Target, the Smg homolog of Herminiimonas arsenicoxydans: MFDVLVYLYETYYRPDACPDSEALVKKLSAVGFEEEEITKALGWLTALAETTNELSDSYPHQTAFSFGTRIYVSQETDVLGTPAVGFIQFLEAAKLINPIQREIVIERALAAGETPISLEKLKVIVLMVLWSQGKEPDGLIFDELFLDDDDAAPRILH

Starting nanobody (VHH): EVQLVESGGGLVQPGRSLTLSCAASGSISDGFRYGWYRQAPGKQRELVAAIFGERTDYADSVKGRFTISRDNAKNSIYLQMNSLRPEDTALYYCARSLPSLPWLSYWGQGTQVTVSS

Computed backbone of the complex, before any changes:
């Protein structure tokens, strides 16, 4: 799943370049991704869109969220672990994500089906949340924080 | 659940104008991409115009004739259609998506536009 997500980000990081759903599946298959990986990644993105719409519709002005410290429950800390919680807290303190984006990241990490989730995969989730909302990555800082390893999908040089 | 309701379609003569409206059941937000799509009988649905924040995009076939706009206070998206042609005849749909995931749109039921003498 995560290799497909990184490929989509690196190939279509500009929203206007994204093809329709059928063309997207055909391209991912032609690149060599297995059908199961493609289905899992596209299903996860569908649920990302649903969660983002639900939270945005429930909290249209982020002022509905408290500025207090977010309390994590045991189910969340079992999946995230200390490094991931620390990273999310850092991103929010640095204003790189807002409280709605934080809640989406947590929900999408719980849905990834890994316990505990690796910090590298959490970084991919954060990247996908921001990218889906039309946020442009900030050059070298984004690469150092979010894509700092050779585990990423193959890069296409142009 | 987001509900989108289109209105303002009808039968018009070539060269005339129409304004389509799309009312959203939830809040209209600068964080979402809104689009007008159209589908003629026997053809695939095609993008007509889209708006995200201050950015607008238009199909080449409608540039200079159609204008998309957003009114957040009225929870509405508009399509001003000028200099209408017979080839603009289609069922027009309003859609909302995340900017990078346009294939994951919420769709309205559509409003018919017929351009005929």
């Amino acid at each position: 799943m995560f290799d497909v997500l990184v490929y989509l980000y690196e190939t279509y990081y500009r929203p206007d370049a994204c093809p329709d759903s059928e063309a997207l599946v055909k391209k991912l298959s032609a690149v060599g991704f297995e059908e199961e990986e493609i289905t899992k990644a596209l299903g996860w993105l569908t649920a990302l869109a649903e969660t983002t719409n639900e939270l945005s519709d429930s909290y249209p002005h982020q002022t509905a969220f408290s500025f207090g410290t977010r309390i994590y429950v045991s189910q969340e800390t079992d999946v995230l672990g200390t490094p991931a919680v620390g990273f999310i807290q850092f991103l929010e303190a640095a204003k790189l994500i807002n409280p709605i984006q934080r809640e989406i990241v947590i929900e999408r990490a719980l849905a990834a089906g890994e316990t505990p989730i690796s910090l590298e995969k959490l970084k991919v989730i954060v990247l996908m949340v921001l990218w889906s909302q039309g946020k442009e990555p900030d050059g070298l800082i984004f690469d150092e924080l979010f894509l700092d390893d050779d585990d990423a999908a193959p890069r296409i040089l142009h | 659940e987001v509900q989108l309701v289109e209105s303002g379609g009808g039968l018009v003569q070539p060269g005339r104008s129409l304004t389509l409206s799309c009312a959203a059941s939830g809040s209209i937000s600068d964080g979402f991409r809104y689009g007008w799509y159209r589908q003629a009988p026997g053809k695939q649905r095609e993008l007509v115009a889209a708006i995200f924040g201050e950015r607008t995009d238009y199909a080449d076939s409608v540039k200079g004739r159609f204008t998309i706009s957003r009114d957040n206070a009225k929870n509405s998206i508009y399509l001003q259609m000028n200099s209408l042609r017979p080839e603009d005849t289609a069922l027009y749909y309003c859609a909302r998506s995340l900017p990078s995931l346009p294939w994951l749109s919420y769709w309205g039921q559509g409003t018919q536009v017929t351009v005929s003498s």

The starting binder lay across several target helices and loops. Its CDR3 covered a largely nonpolar surface that included target Leu24, Leu45, Ala49 and Trp131, and reached the loop carrying Pro15 and Cys18. CDR1 met a more polar helical stretch around target Asn53 and Ser56.

All structures and effects on binding were computed rather than measured, and may be mistaken. Numbering is sequential along each chain and follows no antibody scheme. Each round changed only the binder, starting from the template, the best design up to that point.

## Round 1

P102W, W103K and Y106N replaced CDR3 residues that touched target Cys18 (Pro102), Cys18, Ser21 and Leu24 (Trp103), and Asn53 (Tyr106). Predicted binding was greatly reduced. The binder could not be placed reliably, so its new contacts were unknown. Putting a charged lysine where a large ring had covered nonpolar surface was one plausible cause.

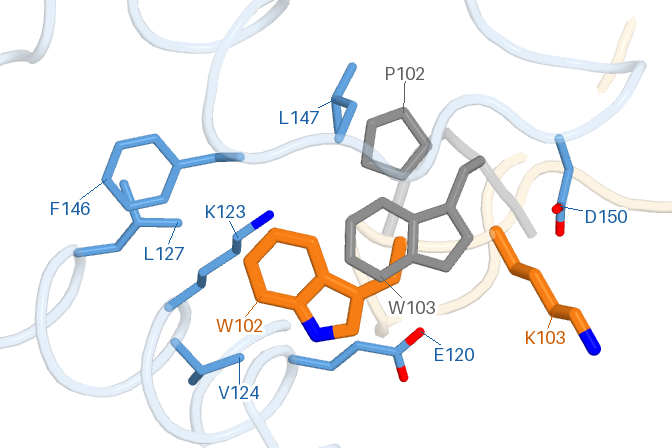
P102W and W103K near target Lys123, Leu127 and Phe146, with the old binder laid onto the new pose (old side chains gray, new ones orange, target residues blue). In every panel, a dashed line is a polar contact in that particular model; some don't hold up in repeat predictions, and the text doesn't count them.

## Round 2

S100N, P102T and W103F were made together. Binder Ser100 had touched target Pro15 and hydrogen-bonded to the backbone of Trp131 and Ser132, while binder Pro102 and Trp103 sat by target Cys18. Predicted binding improved, and this became the template.

In a shifted pose, Asn100 kept both hydrogen bonds and Thr102 grazed target Pro15 and Pro19. Phe103 settled among target Tyr13, Leu24, Leu42 and Leu45. The smaller, wholly nonpolar ring may have suited this leucine cluster better, though its effect was not isolated.

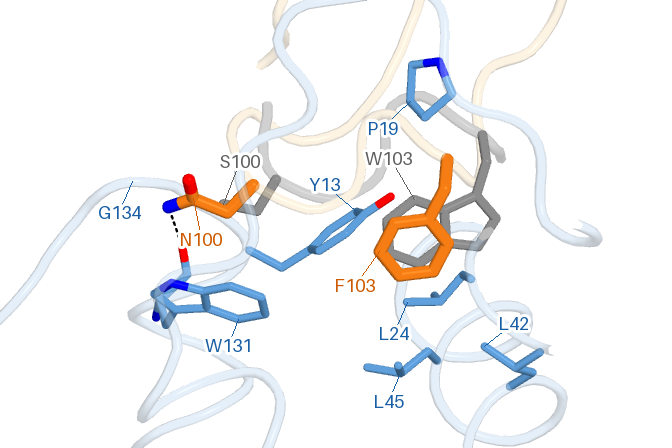
W103F and S100N with target Tyr13, Leu24, Leu42, Leu45 and Trp131.

## Round 3

R96N removed a CDR3 arginine that hydrogen-bonded to target Asn53. Predicted binding was slightly improved, and the change was carried forward. Asn96 made no lasting contact with the target, so the contacts did not explain the gain. Possibly the long, charged arginine cost more to hold in place than its bond returned.

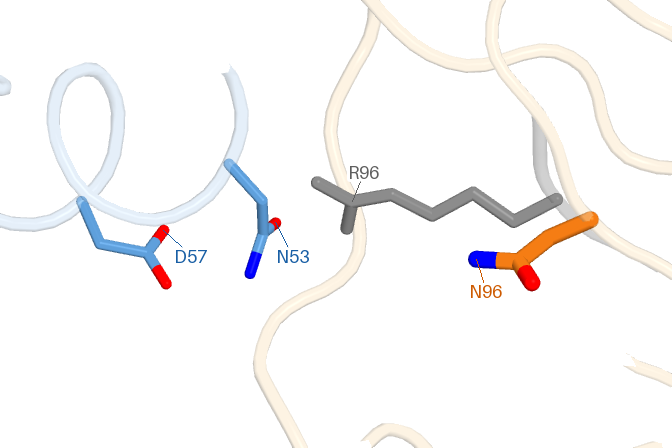
R96N beside target Asn53 and Asp57.

## Round 4

I28L and S29F in CDR1 were combined with the reversion N96R. None of the old residues had steady target contacts. Predicted binding was reduced, and the template stayed.

The pose moved, with Phe29 against target Asp57 and Leu28 still out of contact. Arg96 bonded to target Asn53 and formed a salt bridge with target Asp57. As in round 3, its polar contacts brought no evident benefit, although the CDR1 changes could also have been responsible.

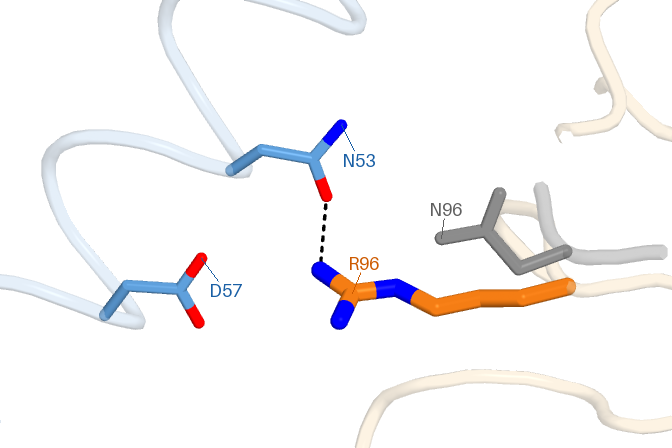
N96R beside target Asn53 and Asp57.

## Round 5

G31S and N96Y altered two residues that lacked stable target contacts. The pair improved predicted binding and entered the template.

Ser31 hydrogen-bonded to target Ser56, and binder Leu98 gained contact with target Leu48. Tyr96 had no steady partner on the target. A small hydroxyl plausibly suited this polar helix face, while the tyrosine may have helped indirectly by supporting CDR3.

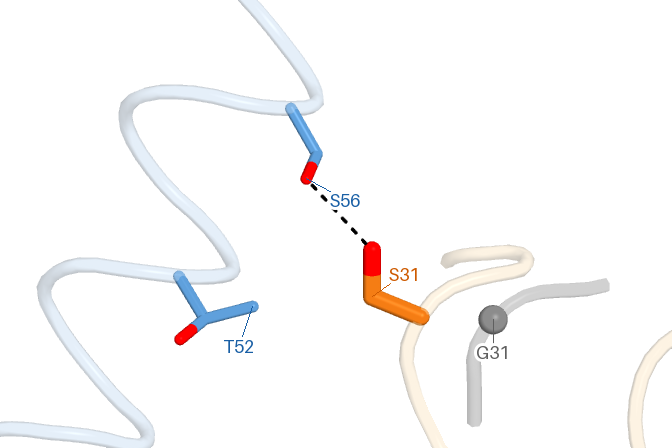
G31S with target Thr52 and Ser56.

## Round 6

T102W and L104Q replaced residues resting on target Pro19 and Leu45, respectively. A large reduction in predicted binding followed.

Trp102 contacted target Tyr12, Cys18, Pro19 and Trp131, Gln104 hydrogen-bonded to target Thr46, and the pose shifted. The added contacts may not have repaid the cost of accommodating a bulky ring and losing leucine-to-leucine packing.

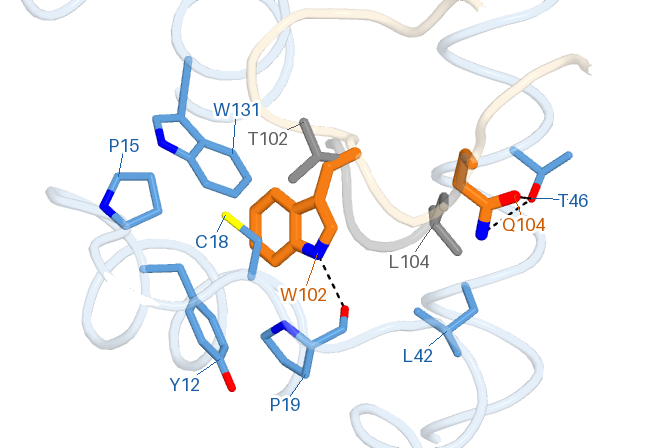
T102W and L104Q with target Tyr12, Cys18, Pro19, Thr46 and Trp131.

## Round 7

S31D changed only the serine that bonded to target Ser56. Predicted binding was probably reduced, and the serine was kept. Asp31 formed a salt bridge with target Lys135 instead, while binder Leu98, Pro99 and Leu101 each lost a contact. An exposed ion pair often gains little in water, and this one may have drawn CDR3 out of position.

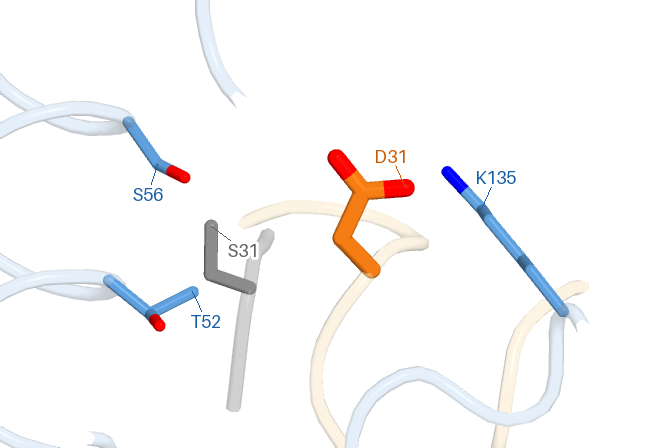
S31D with target Thr52, Ser56 and Lys135.

## Round 8

N100W, S105I and Y106N all fell in CDR3. Asn100 had bonded to the backbone of target Trp131 and Ser132, whereas Ser105 and Tyr106 only brushed target Pro19 and Thr46. Predicted binding was sharply reduced. No dependable pose emerged. Tryptophan may have been too large for position 100, but Y106N was also present in round 1, the earlier case of an uncertain pose.

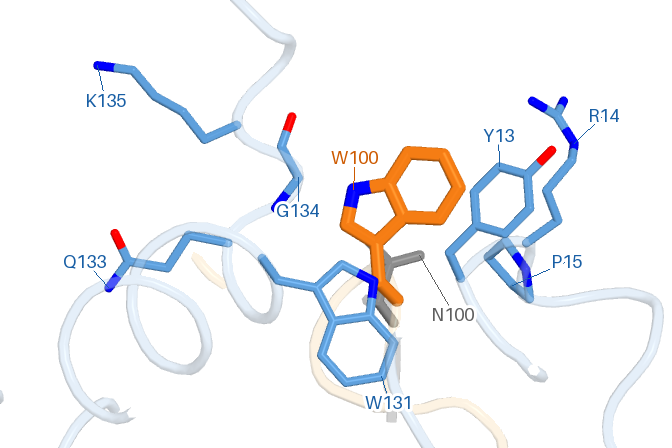
N100W with target Tyr13, Pro15, Trp131 and Gln133.

## Round 9

S105R and Y106T changed the two residues in light contact with target Pro19 and Thr46. This reduced predicted binding. Arg105 only skimmed target Cys18 and Pro19, and Thr106 made no steady contact. Binder Thr102 and the framework residues Tyr37 and Arg45 lost their earlier contacts with that loop, suggesting a disturbed edge with no charge pairing to compensate.

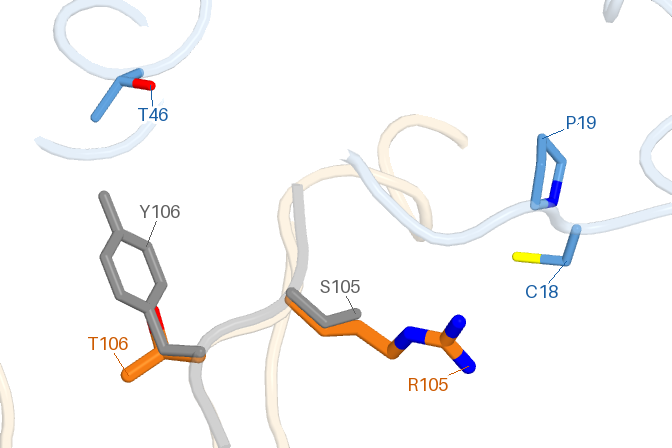
S105R and Y106T with target Cys18, Pro19 and Thr46.

## Round 10

S29T, F52T and N100Q spanned all three CDRs. Ser29 and Phe52 had marginal contacts with target Asn53 and Gln133, and Asn100 bonded to the target backbone at Trp131 and Ser132. Predicted binding was reduced.

Thr29 reached target Ser56, and Thr52 had no stable partner. Gln100 still lay against target Trp131 but lost the hydrogen bond to it, perhaps because the extra methylene carried its amide too far.

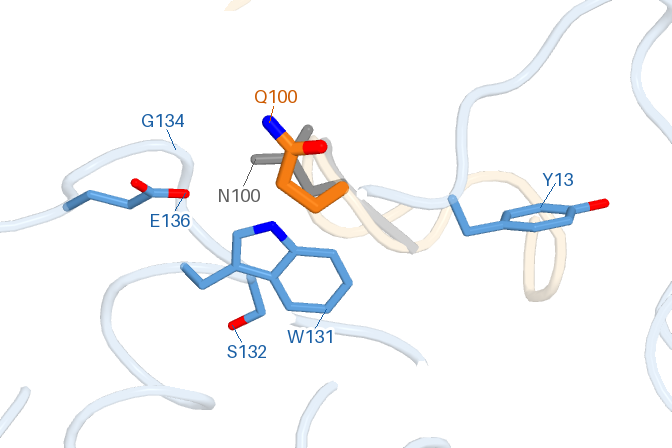
N100Q with target Tyr13, Trp131 and Ser132.

## Round 11

Y34F accompanied two reversions, N100S and F103W. Binder Tyr34 had no steady target contact, Asn100 bonded to target Trp131 and Ser132, and Phe103 lay on target Leu24 and Leu45. The combination greatly reduced predicted binding.

Ser100 kept both hydrogen bonds, Phe34 stayed out of contact, and Trp103 extended to target Cys18, Asp20 and Leu42. Binder Leu101, however, came away from target Leu45. The larger ring may have crowded its neighbours, in keeping with round 2.

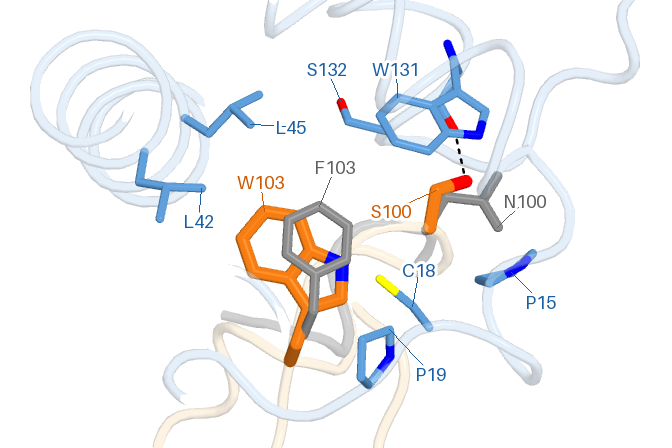
F103W and N100S with target Cys18, Leu42, Leu45, Trp131 and Ser132.

## Round 12

S31G and T102P restored starting residues in place of the serine bonded to target Ser56 and the threonine on target Pro19. Predicted binding was much reduced.

Gly31 made no stable contact, Pro102 moved to target Pro15, and binder Asn100 lost its backbone bond to target Ser132. Glycine offers no hydroxyl and proline restricts a loop's backbone, so either change could have contributed.

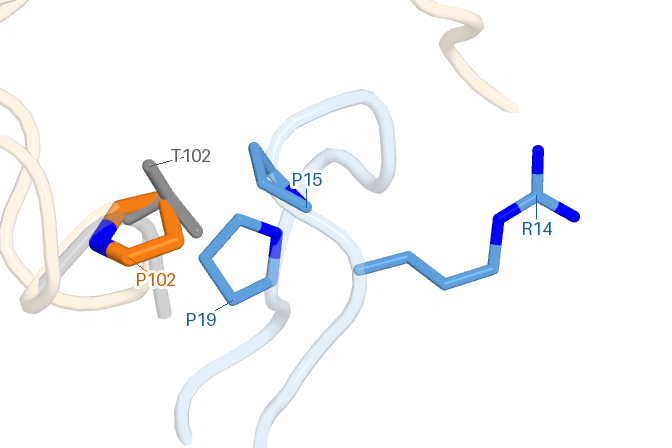
T102P with target Arg14, Pro15 and Pro19.

## Round 13

L101T shortened a CDR3 side chain that touched target Leu45, Trp131 and Ser132. On its own, it reduced predicted binding. Thr101 retained the latter two contacts but fell short of Leu45, and binder Tyr37, Thr102 and Trp107 left target Pro19. Leucine's nonpolar reach probably served to bridge the two target helices.

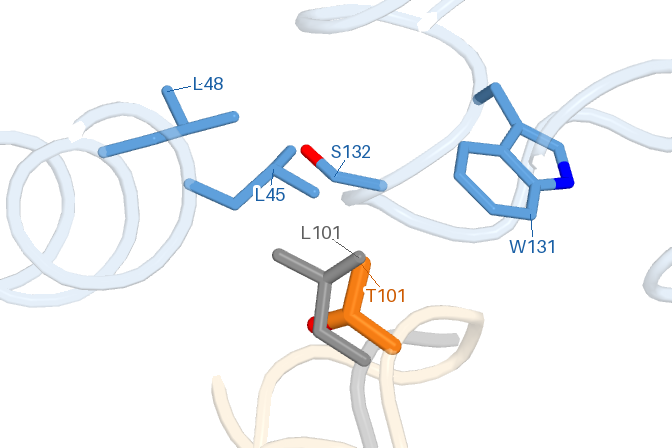
L101T with target Leu45, Leu48, Trp131 and Ser132.

## Round 14

S31N was paired with D57E in CDR2. Ser31 had bonded to target Ser56, and the binder's Asp57 had no steady target contact. Predicted binding was essentially unchanged, so the template was retained.

Asn31 preserved the bond and also touched target Thr52, while Glu57 remained unengaged. A second small, neutral hydrogen-bonding residue thus seemed acceptable at 31. Binder Tyr37 and Arg45 lost their loop contacts and Asn100 its bond to target Ser132, so such losses alone were weak explanations for other rounds.

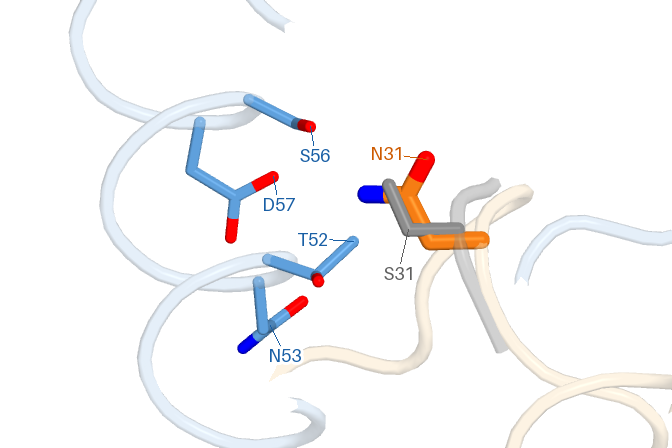
S31N with target Thr52, Asn53 and Ser56.

## Round 15

S31K and T102M replaced the binder's partners for target Ser56 and Pro19. The result was reduced predicted binding. Lys31 made only glancing contact with target Thr52, Ser56 and His61, and Met102 lay on target Pro15. Both side chains may have been too long to reproduce the close contacts of serine and threonine.

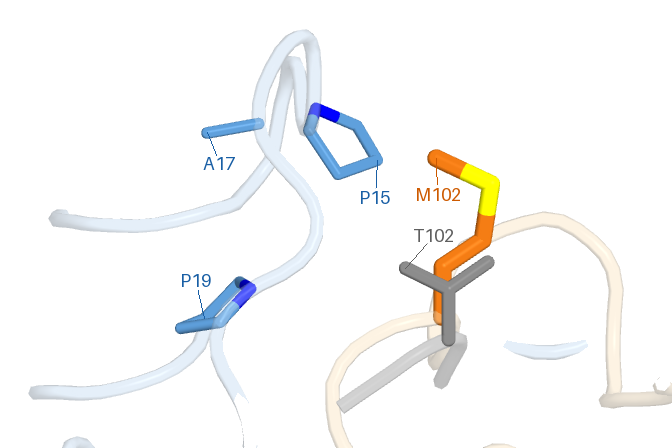
T102M with target Pro15, Ala17 and Pro19.

## Round 16

S29V changed a CDR1 serine that scarcely reached target Asn53. Predicted binding was reduced. Val29 rested on target Ser56, while across the interface binder Tyr37, Arg45 and Thr102 lost contacts with target Cys18 or Pro19. Extra bulk against the helix may have tilted the binder, which would also fit the phenylalanine and threonine variants at 29.

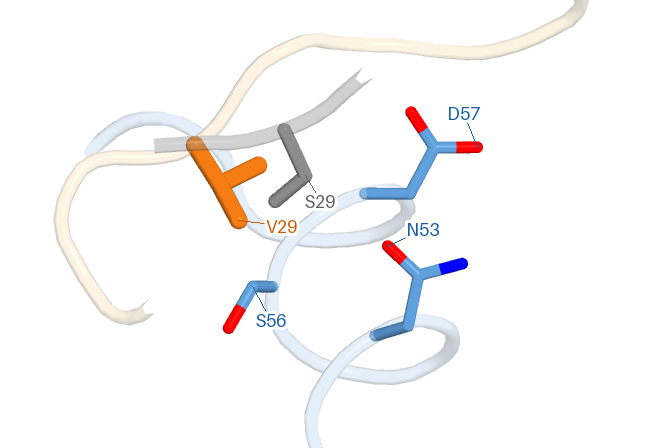
S29V with target Asn53, Ser56 and Asp57.

## Round 17

S29Y, F32H and S105K came together. Phe32 had covered target Ala49 and Asn53, and the two serines lightly touched target Asn53 and Pro19. Predicted binding was strongly reduced.

Tyr29 hydrogen-bonded to target Asn53 and Asp57. His32 bonded to target Asn53 but left Ala49, and Lys105 found no steady partner. New hydrogen bonds, which compete with water, were perhaps a poor exchange for the phenyl ring's nonpolar contact.

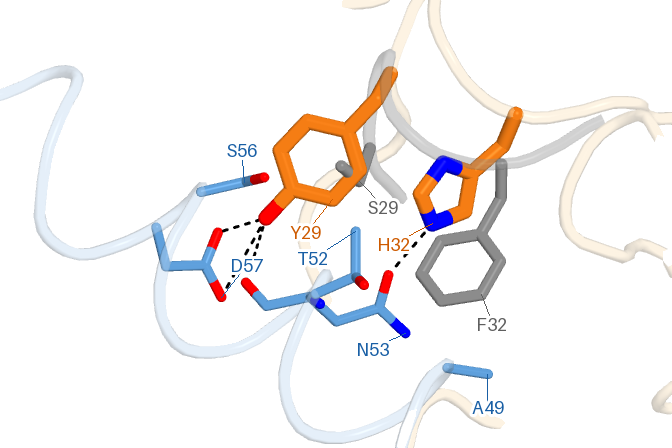
S29Y and F32H with target Ala49, Asn53, Ser56 and Asp57.

## Round 18

F32T and S105I replaced the ring on target Ala49 and Asn53 and the serine bordering target Pro19. Together they reduced predicted binding by a wide margin.

Thr32 kept only a hydrogen bond to target Asn53, Ile105 touched target Cys18, and binder Leu98 lost target Thr52. As in round 17, losing Phe32 was a likely cause, but both rounds also changed position 105.

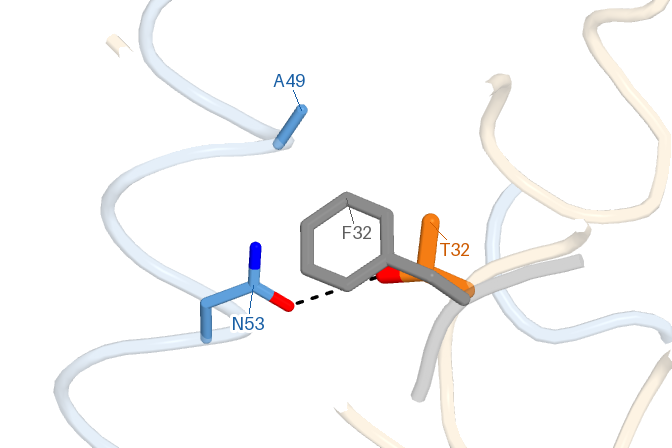
F32T with target Ala49 and Asn53.

## Round 19

S31Y, P99A and N100S changed the residues contacting target Ser56 (Ser31), Gln133 and Gly134 (Pro99), and Trp131 and Ser132 (Asn100). Predicted binding was reduced.

Tyr31 spread over target Thr52, Ser56, Ile100 and Gln133 without the hydrogen bond. Ser100 still bonded to target Trp131, but the backbone bond to target Ser132 passed to Ala99, and binder Leu101 left target Leu45. Removing the proline may have let CDR3 slip, though the three effects could not be separated.

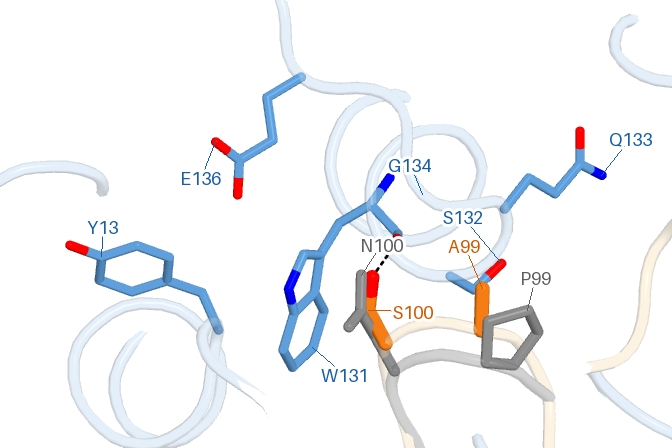
N100S and P99A with target Trp131, Ser132, Gln133 and Gly134.

## Final design

The best design was the round 5 template, carrying G31S, R96Y, S100N, P102T and W103F. Its predicted binding was greatly improved over the start, and its interface was modelled with moderate confidence.

Final sequence: EVQLVESGGGLVQPGRSLTLSCAASGSISDSFRYGWYRQAPGKQRELVAAIFGERTDYADSVKGRFTISRDNAKNSIYLQMNSLRPEDTALYYCAYSLPNLTFLSYWGQGTQVTVSS

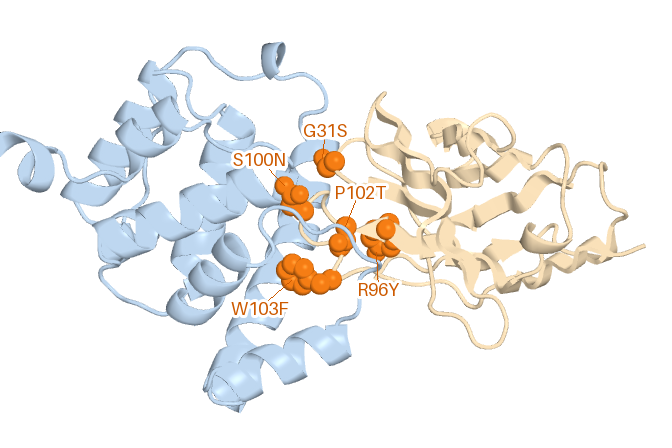
The whole final complex, with the target pale blue, the binder pale orange and side chains that differ from the start as orange spheres.

The predictions favored a nonpolar CDR3 core. Binder Leu98 covered target Leu48, Ala49 and Thr52, and Leu101 linked target Leu45 to Trp131. Binder Phe103, apparently a better fit than tryptophan, lay on target Leu24 and Leu45, with binder Leu104 also on Leu45. Binder Pro99 and Asn100 held the target stretch from Trp131 to Gly134, the asparagine through hydrogen bonds to its backbone. A compact Thr102, with framework Tyr37, Arg45 and Trp107, met the target's Cys18–Pro19 loop.

In CDR1, the predictions favored Phe32 over target Ala49 and Asn53, a small neutral residue at 31 (serine or asparagine) bonding to target Ser56, and a small serine at 29. Position 96 in CDR3 did better uncharged, even without a target contact.

They disfavored added bulk at binder positions 29, 100, 102 and 105, charge at 31, smaller polar residues in place of Tyr106, and polar replacements for Phe32, Leu101, Phe103 or Leu104. Many of these preferences came from combined changes and remained tentative. Overall, predicted binding was best when the nonpolar core stayed seated and short polar side chains lined its edge, and extra salt bridges or larger rings did not substitute for that fit.